The target is a bacterial acetyl-coenzyme A synthetase, possibly a single domain of it: MGRIDDVLNVAGHRIGTAEVESALVSHPKVAEAAVVGRPDDLKGQALVAFVTVKGGVTADAKLREELRAHVAQEIGPVAKPDDIRFAEALPKTRSGKIMRRILKQIASGAEVKGDTTTLEDLNVLAKLAATGDE

The starting binder is a nanobody, numbered sequentially along its chain: QVQLQESGGGLVQAGGSLRLSCAASGNIFGAGLMGWYRQAPGKEREFVAGIFFNLKGYADSVKGRFTISRDNAKNTVYLQMNSLKPEDTAVYYCAALSLRERRAYWGQGTQVTVSS

Predicted starting complex, target first:
């Protein structure tokens, strides 16, 4: 494996998001995964995973814990995602690049009133979602 | 498949408030992009507000007056409309915007009329 492009500091450990994403995708029920960091008062940063499931899979609390355990087994306990959120699809640009900026905003839990950057990001997602409707 | 049903529209005086509801069926609601749009007579349908997880966005014309929210347990999205103006008069549509399918599912719309 080459170098890790995004590295987070979790409880004093350097955790590569690409490695955690790979561990999640290695699970047979997972279609795609994107991992971002969020601020955490105790750990410095916490790991938040956004996951899409393969067809026919029920995305529930049981699966969430199954995936957390899977990552802990593949990499180690410190890499276990603090939160796993199931999405209908990961937000992507027209070129197919995952829009991690949006996922990072969601992961931070910030509900910032009047945030024009948030509006612009939602308009982009709305346009991408509506492209095939007309 | 996704089905959407709006409710809560009506006639209200300027300065008043209304709360619109959008009941959704299907599994896209909590994990997908939901939005409110409106169409006034003789105008194109325009974006009003959107929500994706906890991320919220509003059109400039309604910012500070309208609030989008949702209750995942009830599969329902809300639009709280305060300080209503005659120019807010329109049919309001709920939309479920599928990023995977790259399409929108629309409700039938609910009429909001703001009288002066």
């Amino acid at each position: 494996m080459g170098r890790i492009d995004d590295v987070l500091n979790v409880a004093g450990h350097r955790i590569g998001t690409a490695e955690v994403e790979s561990a999640l995708v290695s699970h047979p029920k997972v279609a795609e995964a994107a991992v971002v960091g969020r601020p955490d008062d105790l750990k410095g940063q916490a790991l938040v995973a956004f996951v899409t499931v393969k067809g026919g899979v029920t995305a529930d609390a049981k699966l969430r814990e199954e995936l957390r355990a899977h990552v802990a087994q593949e990499i180690g306990p410190v890499a276990k995602p603090d939160d796993i959120r199931f999405a209908e699809a990961l937000p992507k640009t027209r070129s197919g690049k995952i829009m991690r900026r949006i996922l990072k905003q969601i992961a931070s839990g910030a509900e910032v009133k009047g945030d024009t950057t948030t509006l612009e990001d939602l308009n982009v997602l709305a346009k991408l979602a509506a492209t095939g409707d007309e | 498949q996704v089905q959407l049903q709006e409710s809560g529209g009506g006639l209200v005086q300027a300065g008043g408030s209304l709360r619109l509801s959008c009941a959704a069926s299907g599994n896209i609601f909590g994990a997908g992009l939901m939005g409110w749009y409106r169409q006034a007579p003789g105008k194109e349908r325009e974006f009003v507000a959107g929500i994706f997880f906890n991320l919220k966005g509003y059109a400039d014309s309604v910012k500070g007056r309208f609030t989008i929210s949702r209750d995942n347990a009830k599969n329902t999205v809300y639009l709280q409309m305060n300080s209503l103006k005659p120019e807010d008069t329109a049919v309001y549509y709920c939309a479920a915007l599928s990023l995977r399918e790259r399409r929108a599912y629309w409700g039938q719309g609910t009429q909001v009329t703001v009288s002066s």

All structures and binding outcomes here are computed predictions, and none has been measured.

The first mutant, L99G, removes a CDR3 leucine that rests against target P91, L125 and A129 and hydrogen-bonds through its backbone to target E88. Predicted affinity is much lower than for the starting design, and no reliable binding geometry emerges. Glycine probably both empties a hydrophobic site and loosens the loop.

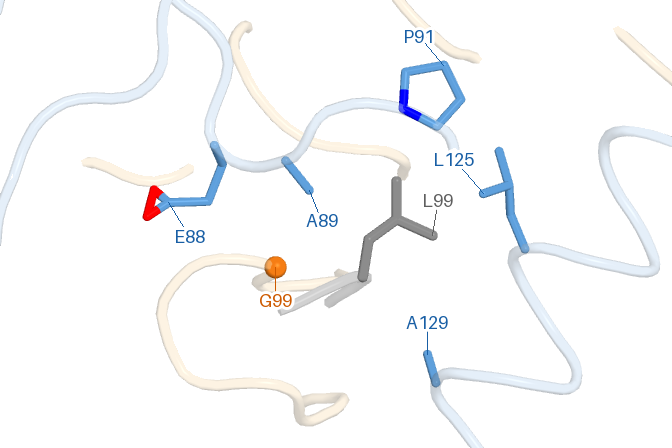
L99G near target E88, P91, L125 and A129, with the old side chain gray, the new one orange and target residues blue. Here and below, any dashes link polar atoms that lie close in one sampled model; the text follows the consensus of the predictions, so the two can differ.

In L55A/R100P/R103K, the CDR2 leucine being replaced touches target Q105 and T118. In CDR3, R100 forms a salt bridge and hydrogen bonds with target E88, and R103 pairs backbones with target A129. This mutant is predicted to bind far more weakly, and its placement is uncertain. Proline, lacking both a backbone NH and a charge, is a plausible cause, but the replacements cannot be separated.

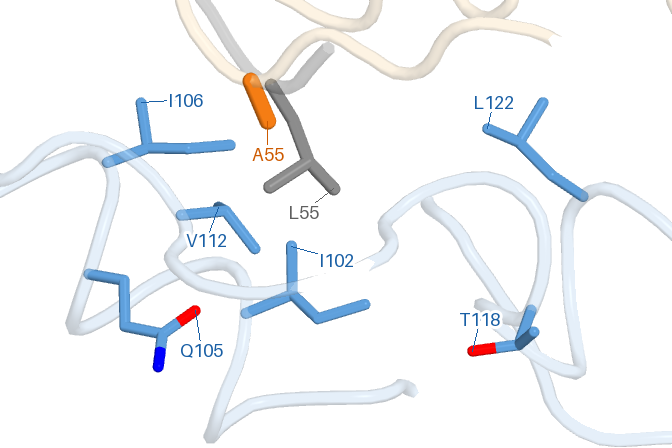
L55A beside target I102, Q105, I106 and T118.

L99F puts an aromatic ring in place of the leucine lying on target P91, L125 and A129. Predicted affinity is lower. The phenylalanine keeps the backbone bond to target E88 and still meets L125 and A129, but trades P91 for A89. The site seems to suit leucine's branched shape better than a flat ring.

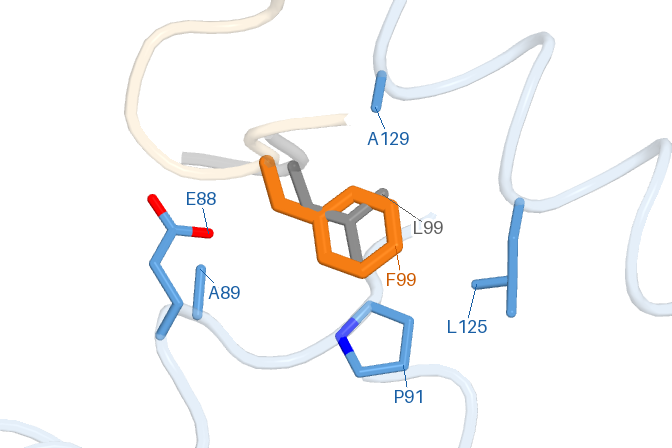
L99F among target E88, A89, P91, L125 and A129.

L55Y/G57P/Y58H alters CDR2, where L55 contacts target Q105 and T118, G57 grazes target L119 and L122, and Y58 brushes L119. Predicted binding is much weaker, with no dependable model of the complex. Tyrosine may crowd the helical surface, or proline may distort the binder's backbone.

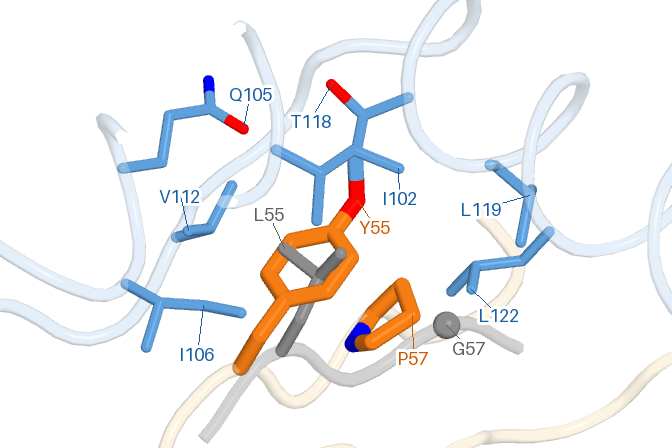
L55Y/G57P with target Q105, I106, T118, L119 and L122.

E101R reverses the charge of a CDR3 residue that only skims target E88. The mutant is predicted to bind more weakly. The arginine is just as peripheral, while binder R100 stops packing against E88 and binder F53 reaches target R85. These contacts do not clearly explain the decline, but a positive charge near E88 is apparently not enough to help.

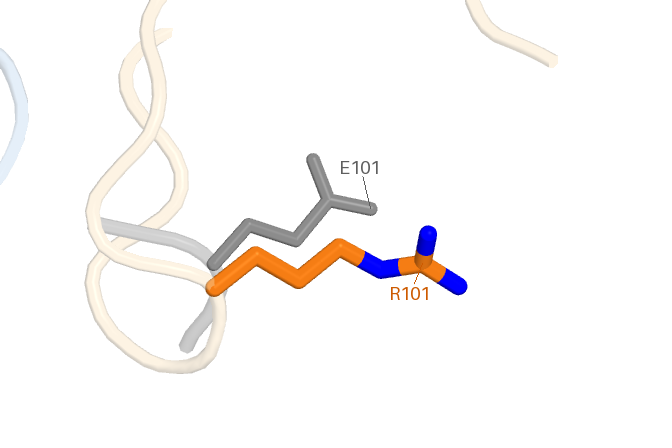
E101R, with no target residue near enough to be drawn.

A31W/Y58M/L97G spans all three CDRs. A31 lies against target A87 and E88 and pairs backbones with the latter, Y58 brushes target L119, and L97 touches target A126. Predicted affinity is essentially unchanged, so the starting design remains the running best. W31 finds no stable contact, M58 stays marginal and G97 only grazes target A129. The lost contacts may be dispensable, unless opposing effects cancel.

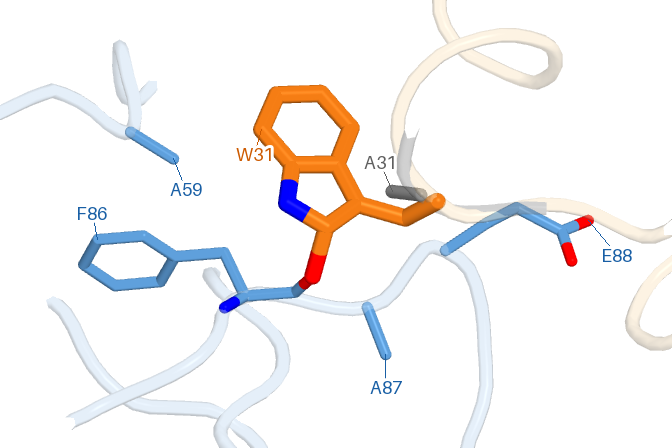
A31W near target A59, F86, A87 and E88.

G50L adds a side chain at the start of CDR2, where glycine scarcely reaches target L122. Predicted affinity is higher, and this mutant becomes the running best. The leucine sits against target L122 and A126, probably filling a gap over a hydrophobic helix face. Elsewhere, binder F53 gains target R85, while binder L99 and R100 lose their packing on P91 and E88, respectively.

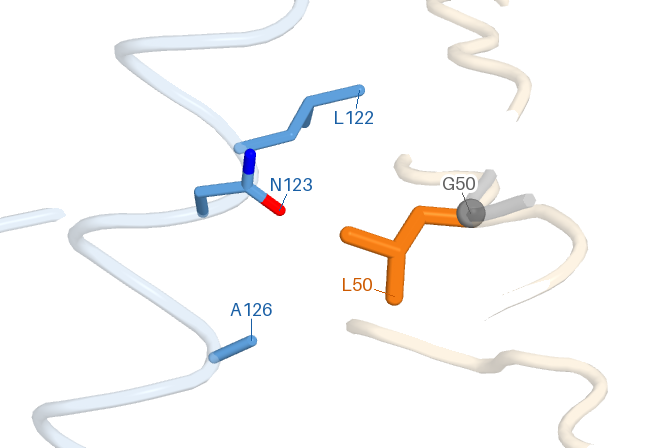
G50L facing target L122, N123 and A126.

With G50L retained, L33F/N54L/S98D replaces a CDR1 leucine on target L125 and A126, a CDR2 asparagine on target I106, and a CDR3 serine hydrogen-bonded to target E88. The mutant is predicted to bind much more weakly and cannot be placed with confidence. Aspartate would set a negative charge beside E88, a likely penalty, though either of the other replacements could contribute.

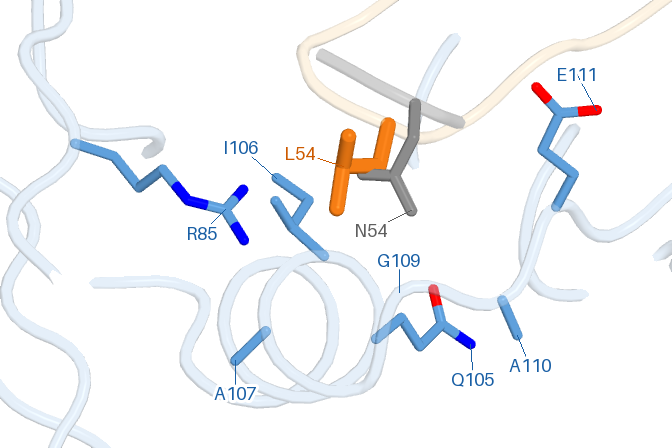
N54L, laid onto the earlier design's pose, near target R85, Q105, I106 and G109.

R102D changes a CDR3 arginine whose backbone hydrogen-bonds to that of target G132. Predicted affinity falls below the running best. The backbone bond survives and binder R100 regains its packing on target E88, so the contacts offer no explanation. Longer-range repulsion from the target's acidic residues is one possibility.

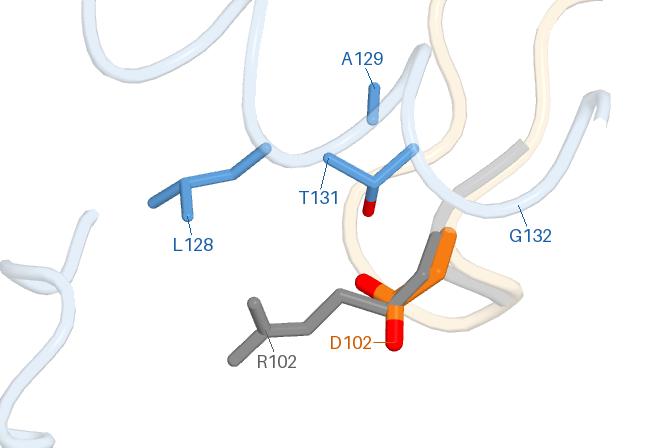
R102D alongside target L128, A129, T131 and G132.

F52Y/L97F/A104V comes next. In CDR2, F52 nestles among target P91, I102, I106, L122 and L125. In CDR3, L97 touches target A126, and the backbone of A104 bonds to target D133. This mutant is predicted to bind more tightly and becomes the running best. Y52 keeps the same partners, F97 covers target A126 and A129, and V104 meets A129 and A130. Binder R100 again packs on target E88, while binder L50 and F53 release A126 and A87, respectively. Broader hydrophobic cover of the alanine-rich helix may explain the gain, though no replacement is tested alone.

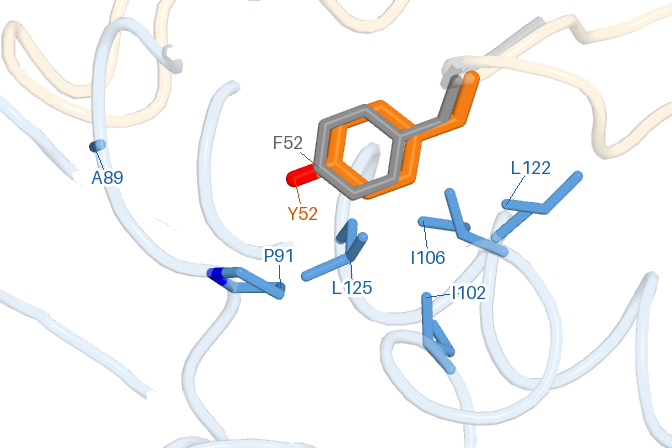
F52Y surrounded by target P91, I102, I106, L122 and L125.

On that background, F29Y/S98R/L99Y changes a CDR1 phenylalanine lying on target A87 and E88, the serine bonded to E88, and the leucine that now touches target L125 and holds E88 by its backbone. Predicted affinity is far lower. R98 forms a salt bridge with target E88, and Y99 bonds to the backbone of target A89 and L90. However, the backbone bond from binder position 99 to E88 is gone, and Y29 makes only glancing contacts. The bulkier CDR3 residues may shift the binder's seating at a cost that the new bonds do not repay.

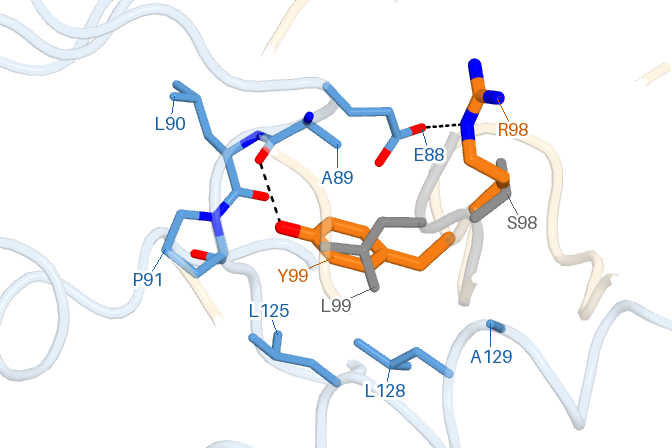
L99Y/S98R with target E88, A89, L90, L125 and A129.

In L33Y/Y58H/F97K, the original leucine contacts target L125 and A126, the tyrosine brushes target L119, and the phenylalanine covers target A126 and A129. Binding is predicted to be much weaker. Y33 adds target L122 and H58 remains peripheral, but K97 hardly reaches the alanines, and binder L50 and V104 lose target N123 and A130. A charged lysine probably suits this nonpolar patch poorly, and a ring at binder position 33 may crowd its neighbors.

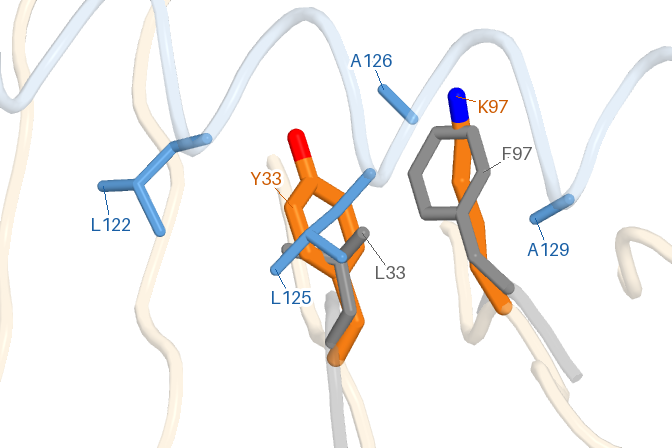
L33Y/F97K over target L122, L125, A126 and A129.

L99F/R100K/R102T reworks CDR3, where L99 engages target E88 and L125, R100 leans on E88, and R102 lies against target G132. The mutant has lower predicted affinity. F99 touches target P91, L125 and A129 but lacks the backbone bond to E88, and K100 and T102 make only faint contact. The result agrees with L99F alone, so the cost of replacing the arginines is unclear.

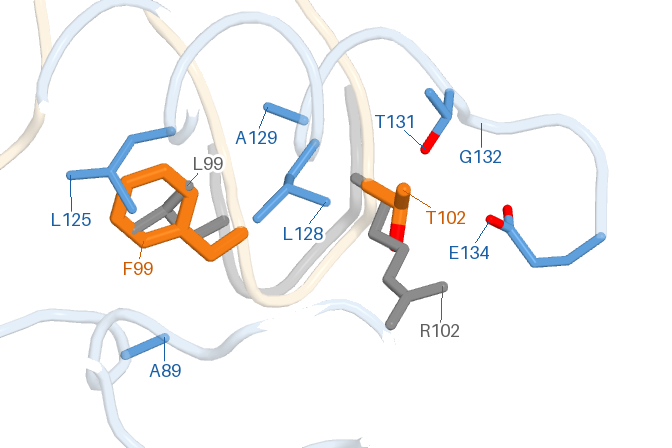
L99F/R102T near target A89, L125, A129 and G132.

F29Y/A31G/F53W involves the CDR1 ring on target A87 and E88, an alanine that by now has no stable contact, and a CDR2 ring on target F50 and I106. Predicted affinity is higher, making this the running best. Y29 adds target F86 and W53 adds target R85, while G31 stays uninvolved. The larger aromatics plausibly cover more of the target's strand, although the credit cannot be divided. F29Y also appears in the much weaker F29Y/S98R/L99Y, which suggests that the CDR3 replacements are the problem there.

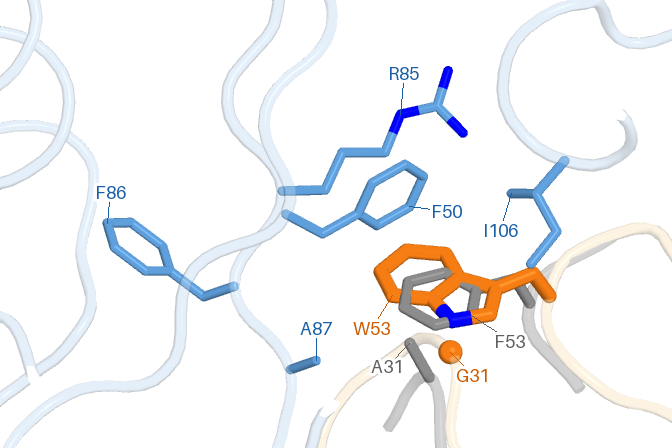
F53W/A31G beside target F50, R85, F86, A87 and I106.

Y52A truncates the CDR2 tyrosine held among target P91, I102, I106, L122 and L125. The mutant is predicted to bind far more weakly. Alanine retains only a slight touch on target L122, and binder Y29 and W53 lose target F86 and R85. New contacts from binder L55 to L122 and L99 to A129 do not compensate. The ring most likely anchors the interface by filling this hydrophobic pocket.

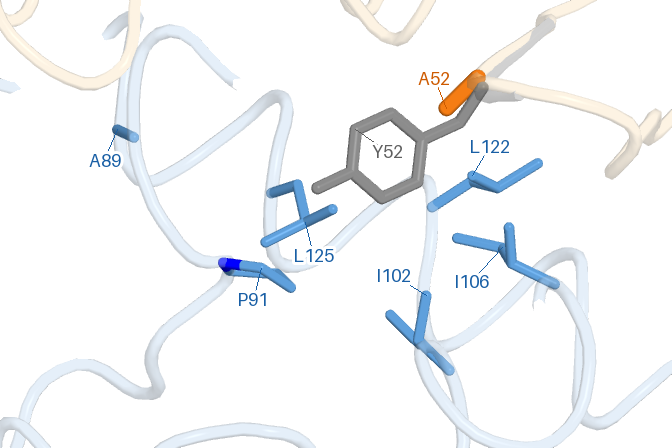
Y52A amid target P91, I102, I106, L122 and L125.

The best design overall carries F29Y/A31G/G50L/F52Y/F53W/L97F/A104V. Its interface is modelled with confidence, and its predicted affinity is much higher than at the start.

Its sequence is: QVQLQESGGGLVQAGGSLRLSCAASGNIYGGGLMGWYRQAPGKEREFVALIYWNLKGYADSVKGRFTISRDNAKNTVYLQMNSLKPEDTAVYYCAAFSLRERRVYWGQGTQVTVSS

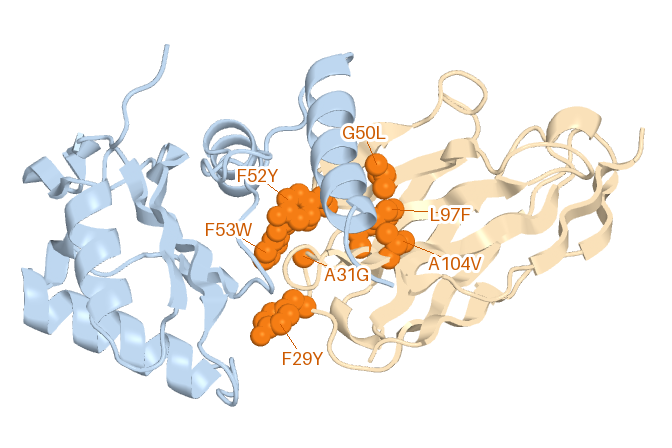
The whole final complex, with the target pale blue, the binder pale orange and side chains that differ from the start as orange spheres.

Against this target, the predictions favor a hydrophobic core built around an aromatic ring at binder position 52, tyrosine or phenylalanine, in the pocket formed by target P91, I102, I106, L122 and L125. They also favor leucine at binder position 50, over target L122, and at 99, against L125. These positions have the clearest support because each is changed alone.

Evidence from combined replacements favors nonpolar F97 and V104 on the binder to cover target A126, A129 and A130, and large aromatics at 29 and 53 to reach target F86 and R85. It also supports keeping binder L33 and L55, along with S98 and R100 beside target E88. The CDR3 backbone bonds to target E88, A129 and G132 appear worth preserving, whereas binder position 31 looks tolerant.

The predictions argue against shrinking binder positions 52 or 99, putting a ring at 99, or reversing the charge at 101 or 102. Less certainly, they disfavor proline at 57 or 100, a ring at 33, and a charged side chain at 97 or 98, even one that makes a salt bridge.